The target was 50S ribosomal protein L14e.

Target sequence: MMDVGRVCTKIAGRDAGKKCVITEIIDDKYVMVDGECRARRVNINHLEPLDLVLKVNKSMSKEDIISAMKEAGLKLKERKRNQKELKQNKK

Starting nanobody, numbered sequentially along the chain: QVQLQESGGGLVQPGGSLRLSCAASGLTSSKYDMGWFRQAPGKEREFVAMISSSGDRTDYADSVKGRFTISRDNGKNTVYLQMDSLKPEDTAVYYCAAAHPYVVGSPNEKYISSWGQGTQVTVSS

Predicted structure:
């Protein structure tokens, strides 16, 4: 079940493999997410839900959501380093 | 950090009742979803019950539904497990548990941040 606070793994797009949290239910097809991934609207079929639900809401910053994920014991990758490495490799 | 201390265990006849208490200290228990797990001799520890930080959501293992009731008093930083219609298979060490501060409580032990020392419940004639 997709509910606010549900931790998910993205299974498609640029952020595939990253962990995110549902911050808002839009409708039966789409939710807002944030976390390791970019904050954005996502189709629920592109998310794999985990058995972990966090006490987060749509007013929390990405930094607050990341902090909640880490306090819950999730191991997260450094999101900014991957983008820097891609930019550096183009040069 | 949360410290948890159970009390209320003991010896009871089948069909009897016990009430376990779990006192939380060090931090306000009202921030935490909390629950009870149990471990019988020679078995893995199993989920019994959980209650949300506000008290508005509860969940129970199928084996105890209708017989056990979890509750909390946030003014006393205490969680209770009322155990009615006790059976010999309920014999175990009962552990109080608190989830990580931002975690909604679940049967999954992976997300438990604090455990009590355990209290023995023995159901026997």
């Amino acid at each position: 079940m997709m509910d606010v606070g549900r931790v998910c793994t993205k299974i498609a797009g640029r952020d595939a493999g990253k962990k995110c949290v549902i911050t808002e239910i839009i409708d039966d097809k789409y939710v807002m997410v944030d976390g390791e991934c970019r904050a954005r609207r996502v189709n629920i079929n592109h998310l794999e839900p985990l058995d972990l639900v966090l006490k987060v809401n749509k007013s929390m910053s990405k930094e607050d959501i990341i902090s909640a994920m880490k306090e819950a014991g999730l191991k997260l990758k450094e999101r900014k380093r991957n983008q820097k490495e891609l930019k550096q490799n183009k040069k | 950090q949360v410290q948890l201390q159970e009390s209320g265990g003991g010896l009871v006849q089948p069909g009897g009742s016990l009430r376990l208490s779990c006192a939380a200290s060090g931090l306000t228990s009202s921030k935490y979803d909390m629950g009870w797990f149990r471990q019988a001799p020679g078995k893995e520890r199993e989920f019994v019950a959980m209650i949300s930080s506000s008290g508005d959501r509860t969940d129970y293992a199928d084996s105890v539904k209708g017989r056990f009731t979890i509750s909390r008093d946030n003014g006393k930083n205490t969680v209770y497990l009322q155990m009615d219609s006790l059976k010999p298979e309920d014999t175990a060490v009962y552990y109080c548990a608190a989830a990580h501060p931002y975690v909604v409580g679940s049967p999954n032990e992976k997300y438990i941040s604090s455990w009590g020392q355990g209290t023995q419940v023995t159901v026997s004639s």

All structures and binding outcomes here were computational predictions, and none was measured.

## Design 1

On this prediction, Y102S+S106K+Y111F would bind far more weakly than the starting nanobody, the current lead. In the binder's CDR3, Tyr102 had rested against target helix residues Ala68 and Glu71 while hydrogen-bonding, backbone to backbone, with target Lys55. Binder Tyr111 had lain against target Leu52, and binder Ser106 had no stable partner. The variant could not be placed reliably. Losing the ring at 102 was one plausible cause.

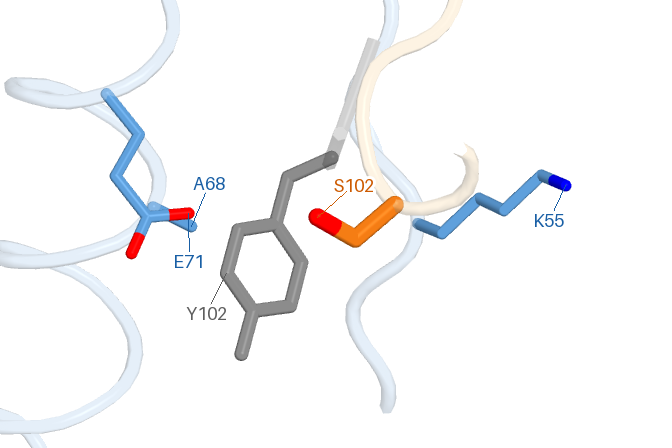
Y102S is shown near target Lys55, Ala68 and Glu71, with the old side chain gray, the new one orange and target residues blue. Dashes in these pictures mark polar contacts in a single prediction; the discussion ignores those that don't recur across predictions.

## Design 2

If tested, P101Y+Y102A+Y111W would be expected to finish far behind the current lead. Binder Pro101 had only grazed target Lys55 and Glu71. The swaps removed its rigidity, stripped the ring from 102 and enlarged the side chain facing target Leu52. No dependable complex emerged, and their effects could not be separated.

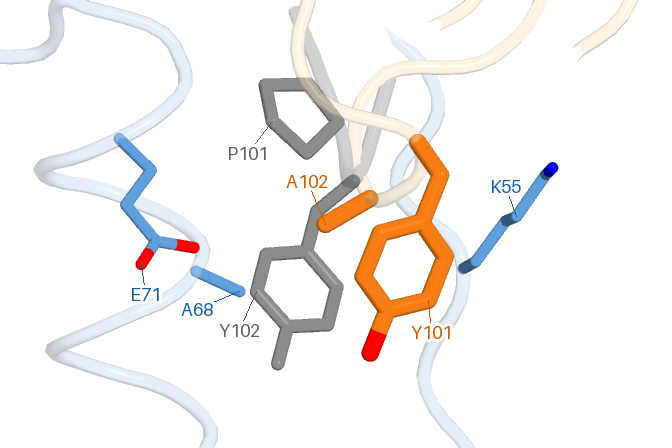
Y102A and P101Y are shown with target Lys55, Ala68 and Glu71.

## Design 3

The computed outcome of Y102F+P107S was a more stable complex, and both swaps were carried forward. Binder Phe102 kept the backbone bond to target Lys55 and the packing against target Ala68 and Glu71, suggesting that the tyrosine hydroxyl was dispensable. Neither proline nor serine at 107 held a lasting contact, and binder Lys31 lost its backbone hydrogen bond to target Lys55. The contacts did not explain the gain.

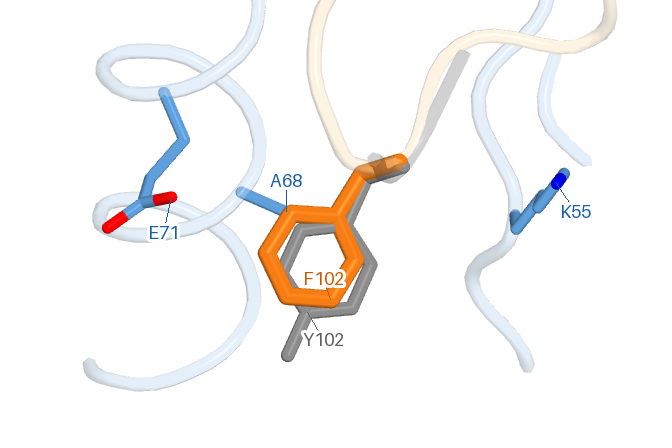
Y102F is shown beside target Lys55, Ala68 and Glu71.

## Design 4

F102G+N108D was predicted to make binding far weaker, and its placement was uncertain. Glycine removed the binder ring that covered target Ala68 and Glu71. Binder Asn108 had hydrogen-bonded to target Asp51, so aspartate there risked repulsion between negative charges. Either swap could have been responsible.

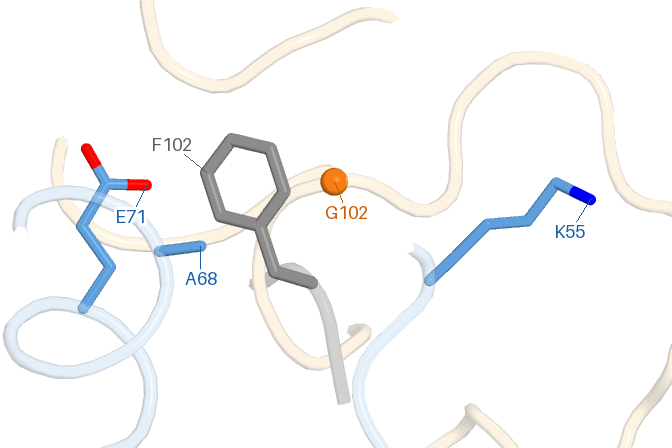
F102G is shown with target Lys55, Ala68 and Glu71.

## Design 5

In a test, F102G+V103G would be expected to trail the current lead by a wide margin. Binder Val103 had nestled against target Leu52 and Ala72, next to the helix patch covered by binder Phe102. Adjacent glycines probably both removed this nonpolar surface and loosened the loop. No clear binding mode remained.

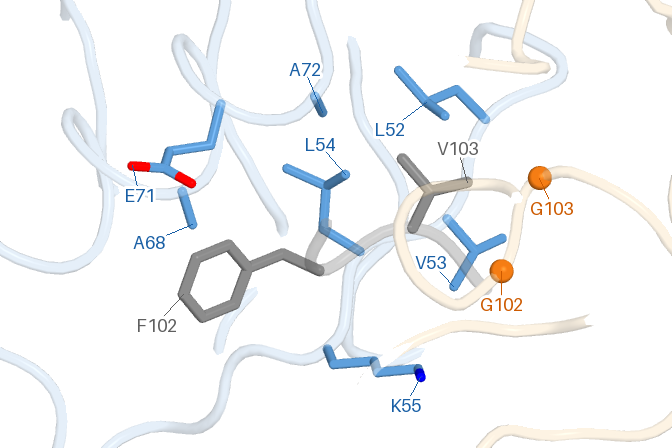
F102G and V103G are overlaid on the earlier pose, near target Leu52, Ala68, Glu71 and Ala72.

## Design 6

The modelled effect of N108R was to destabilize the complex. Binder Arg108 replaced the asparagine's hydrogen bond to target Asp51 with a salt bridge and packing against the same residue. Those contacts looked favorable and did not account for the decline. Possibly the cost of desolvating and ordering a long, charged side chain outweighed them.

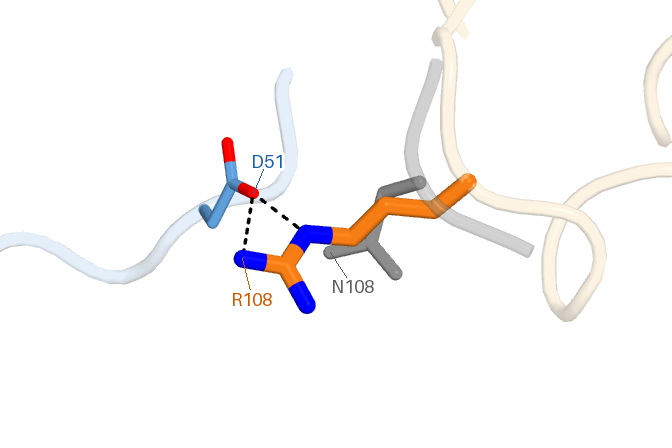
N108R is shown beside target Asp51.

## Design 7

By prediction, H100R+V104I+N108S would weaken binding greatly. Binder His100 had leaned on target Ala72. Binder Val104 had paired its backbone with target strand residue Val53 and packed against that residue and target Lys55. The swaps added charge at 100 and bulk at 104, and shortened the side chain that had reached target Asp51. Without a trustworthy pose, no single cause could be identified.

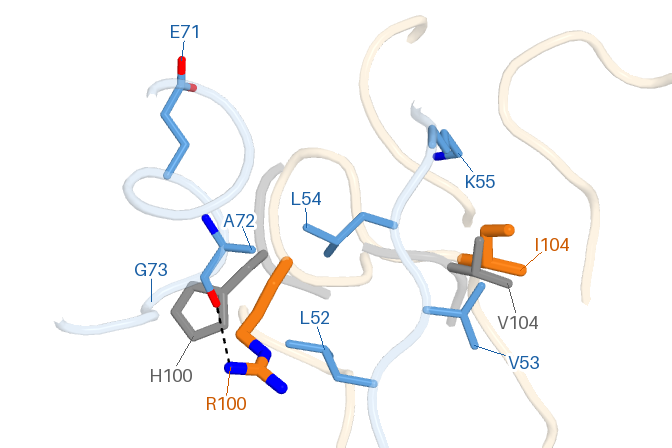
V104I and H100R are shown with target Val53, Lys55 and Ala72.

## Design 8

If tested, F102Q+N108M+Y111R should, by prediction, fall far short of the current lead. Polar side chains replaced the binder rings lying on the target helix and target Leu52, while methionine could not reproduce the amide's hydrogen bond to target Asp51. This apparent mismatch of polarity left no well-defined complex.

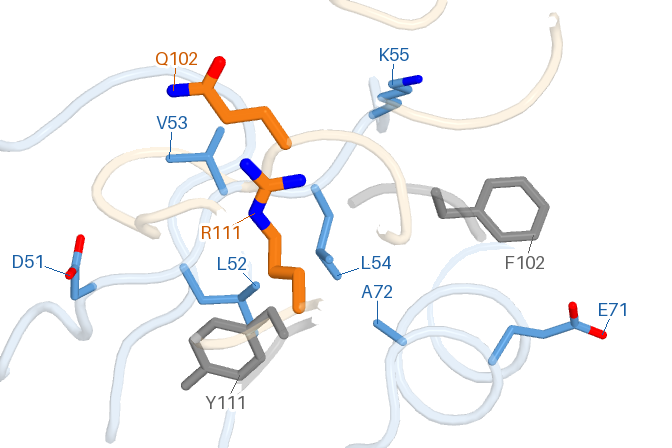
F102Q and Y111R are overlaid on the earlier pose, near target Leu52, Lys55 and Glu71.

## Design 9

The computed outcome of V103T+Y111L was strong destabilization, with no settled pose. Both binder positions had packed against target Leu52. Threonine kept valine's shape but brought a hydroxyl to a nonpolar contact, and leucine offered less reach than tyrosine. Either could have weakened the cover over that residue.

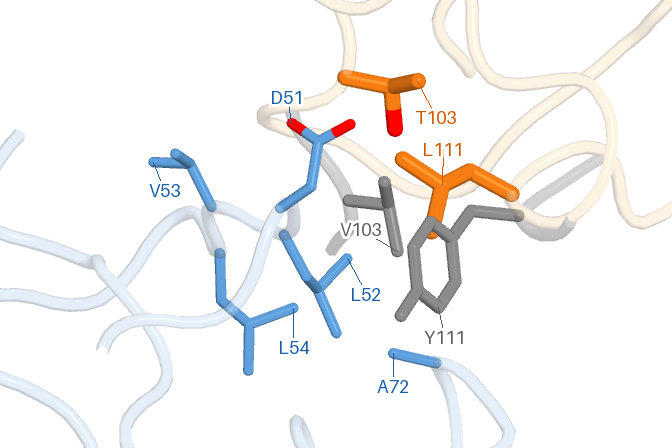
Y111L and V103T are overlaid on the earlier pose, near target Leu52 and Ala72.

## Design 10

On this prediction, F102E would make binding far weaker. This swap alone was enough to lose a credible pose. The binder's phenyl ring had suited target Ala68 and the hydrocarbon portion of target Glu71. Glutamate offered less packing surface and probably put a negative charge near that acidic target residue.

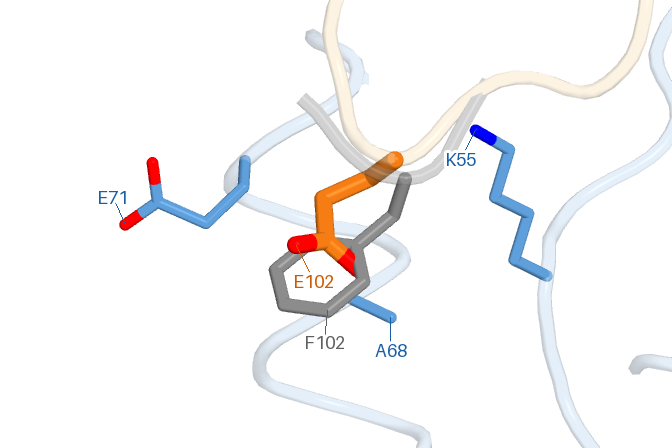
F102E is shown with target Lys55, Ala68 and Glu71.

## Design 11

P101G would be expected to test far behind the current lead. Binder Pro101 had only brushed target Glu71 and Ala72, yet the glycine variant could not be positioned with confidence. Proline's role therefore seemed structural: its constrained backbone may have held the neighboring binder residues ready for contact.

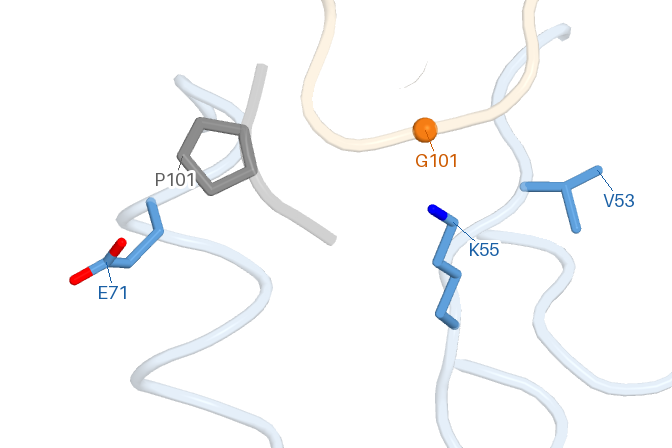
P101G is overlaid on the earlier pose, near target Val53, Lys55 and Glu71.

## Design 12

The modelled result of D33N+S53Y was a much less stable complex. Binder Asp33 in CDR1 had formed a salt bridge with target Lys55, and binder Ser53 in CDR2 had hydrogen-bonded to the same lysine. The swaps removed a charge and introduced a bulky ring together. Crowding was possible, but the pose was too uncertain to show it.

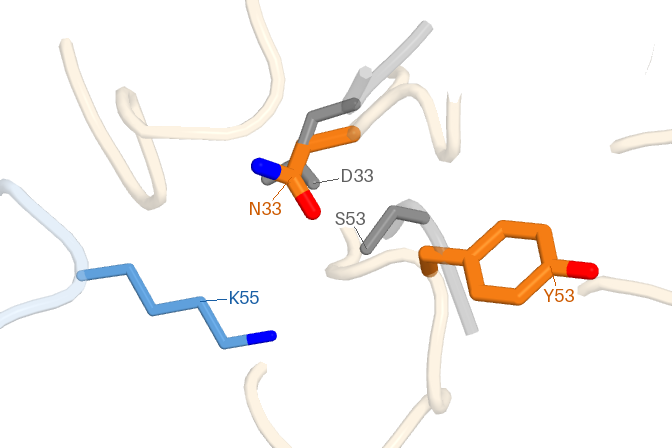
D33N and S53Y are shown around target Lys55.

## Design 13

H100N was predicted to strengthen binding, and it joined the current lead. Where binder His100 had rested on target Ala72, asparagine hydrogen-bonded to the backbone of target Glu71. A compact amide plausibly suited an available carbonyl near the helix end. Binder Asn108 also gained a hydrogen bond to the backbone of target Asp51, while binder Ser53 lost its bond to target Lys55.

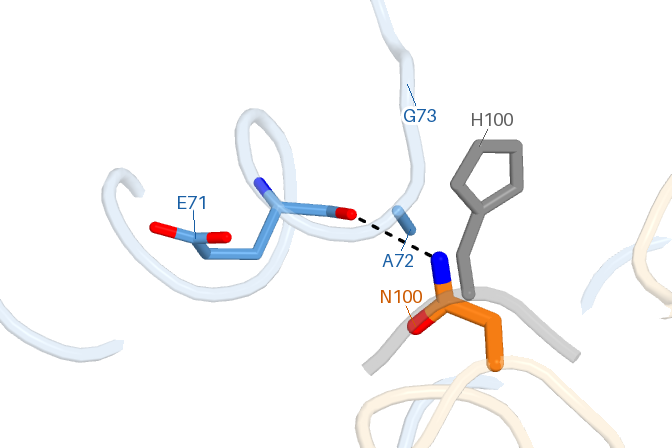
H100N is shown with target Glu71, Ala72 and Gly73.

## Design 14

If tested, S53N+V104I would be expected to land far behind the current lead. Binder Ser53 was by then only marginally in contact with target Lys55, and binder Val104 lay along target Val53. Both side chains grew modestly, yet no reliable arrangement was found. The earlier contacts offered no clear reason.

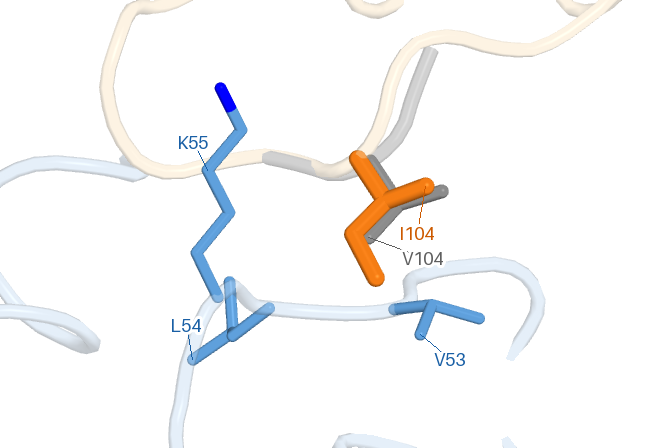
V104I is shown with target Val53, Leu54 and Lys55.

## Design 15

The computed outcome of D33S+S53N+V104I was strong stabilization, and all three swaps were carried forward. The pose shifted. Binder Ser33 gave up the salt bridge to target Lys55, which binder Asn53 only skimmed. Binder Ile104 kept the backbone pairing and spread its packing across target Val53, Leu54 and Lys55.

Binder Arg57 in CDR2 gained a salt bridge to target Asp3 and packed against target Val53, although it approached the like-charged target Arg6. Binder Asn100 and Asn108 lost their hydrogen bonds to target Glu71 and Asp51, respectively.

Only D33S distinguished this design from Design 14, so it was decisive in this background. The small, neutral serine may have freed the binder to settle where isoleucine fitted. Removing the charge was no general remedy, given Design 12.

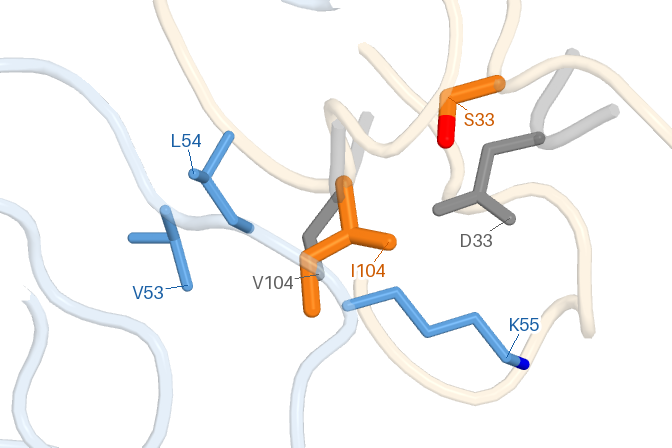
V104I and D33S are shown with target Val53, Leu54 and Lys55.

## Design 16

On this prediction, G105R+Y111R would bind far more weakly than the current lead. Binder Arg105 kept glycine's backbone bond to target Val53, packed against that residue and formed a salt bridge with target Asp3, close to target Arg6. Binder Arg57 lost its contacts with those same residues, suggesting displacement. Binder Arg111 still touched target Leu52 and hydrogen-bonded to the backbone of target Gly73, but lost tyrosine's packing against target Leu74. The new polar contacts apparently did not repay the losses.

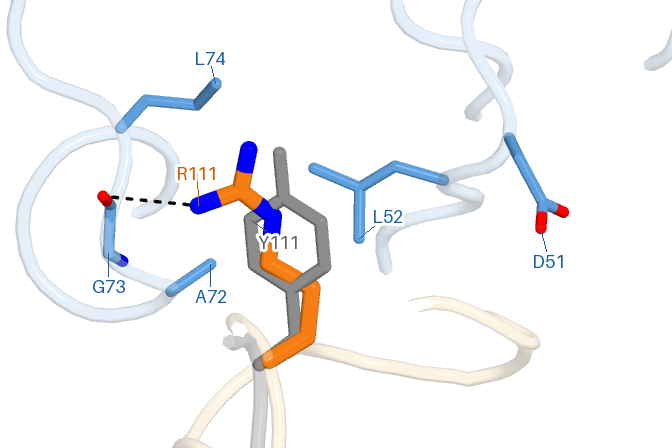
Y111R is shown with target Leu52, Gly73 and Leu74.

## Design 17

In a test, F102L+Y111N would be expected to lag far behind the current lead. Leucine kept binder position 102 hydrophobic but lacked a flat face for target Ala68 and Glu71. Asparagine at 111 was short and polar for target Leu52 and Leu74. Losing either ring could have explained the unresolved pose.

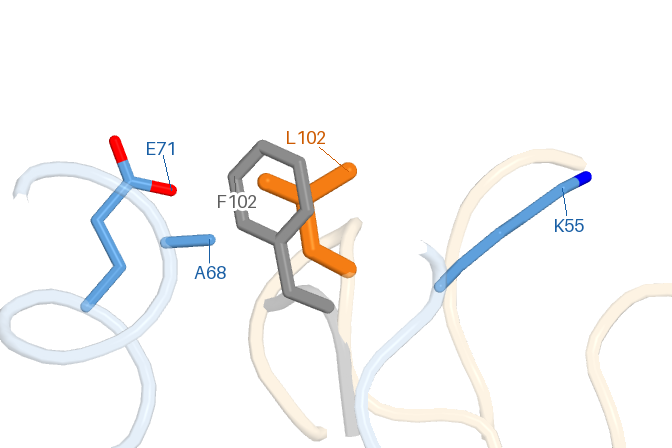
F102L is shown with target Lys55, Ala68 and Glu71.

## Design 18

The modelled effect of I104V+G105D+S106A was severe destabilization, with no convincing pose. Valine trimmed the binder side chain spanning target Val53 to Lys55, and aspartate added charge where binder Gly105 paired with the strand. Binder Ser106 had packed against target Leu52 and hydrogen-bonded to the backbone of target Asp51, a bond that alanine's side chain could not make. The individual costs remained unknown.

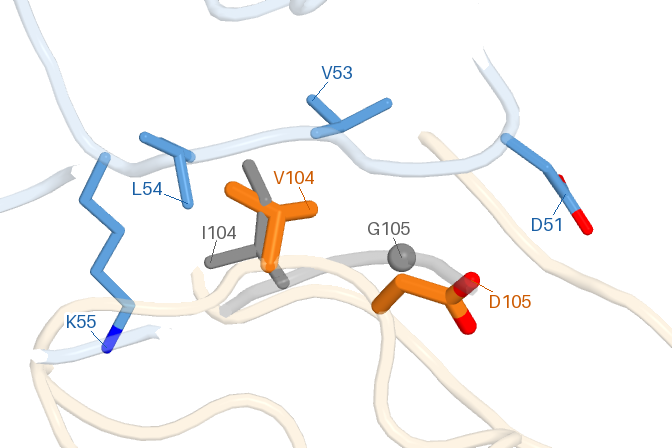
I104V and G105D are shown with target Asp51, Val53, Leu54 and Lys55.

## Design 19

P101T+S106N was predicted to make binding far weaker, and the binder's position was again in doubt. Threonine removed the rigid binder proline that now lay against target Glu71, while asparagine enlarged position 106 beside target Asp51 and Leu52. A loss of loop shape would fit Design 11, although crowding at 106 could have contributed.

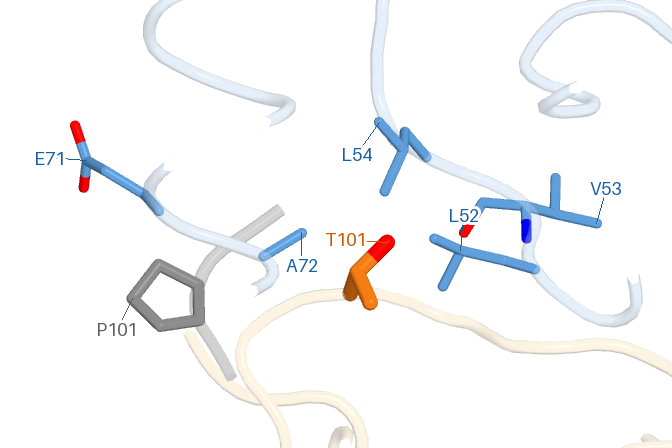
P101T is overlaid on the earlier pose, near target Leu52, Glu71 and Ala72.

## What the predictions favored

Design 15 was the best overall, with a confidently modelled interface and far stronger predicted binding than the start. It carried D33S+S53N+H100N+Y102F+V104I+P107S.

Final sequence: QVQLQESGGGLVQPGGSLRLSCAASGLTSSKYSMGWFRQAPGKEREFVAMISNSGDRTDYADSVKGRFTISRDNGKNTVYLQMDSLKPEDTAVYYCAAANPFVIGSSNEKYISSWGQGTQVTVSS

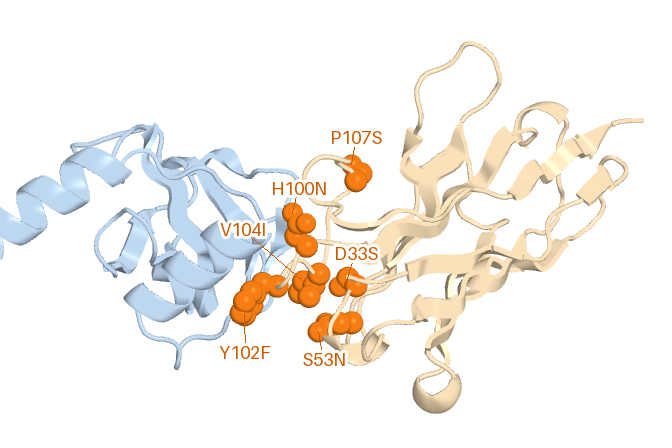
The final complex is shown with the target pale blue, the binder pale orange and side chains that differ from the start as orange spheres.

The predictions favored a CDR3 that paired its backbone with target Val53 and Lys55 through binder positions 102, 104 and 105, while covering the neighboring nonpolar surface. That cover came from an aromatic ring at 102 on target Ala68 and Glu71, valine at 103 on target Leu52 and Ala72, isoleucine at 104 along the strand, and tyrosine at 111 on target Leu52 and Leu74. Proline at 101 appeared to support the loop, and glycine was retained at 105.

Small polar binder residues suited the edges. In the final model, binder Asn100 hydrogen-bonded to the backbone of target Ala72, and binder Ser106 and Ser107 bonded to target Asp51. Binder Arg57 paired with target Asp3, and isoleucine at 104 was favored only alongside serine at 33.

The predictions disfavored acid at 102, glycine at 101 and arginine at 108. Every design lacking a ring at 102 or tyrosine at 111 also fared badly, though nearly always with other swaps present. An added salt bridge was no guarantee of stronger predicted binding, and giving one up was compatible with the largest gain.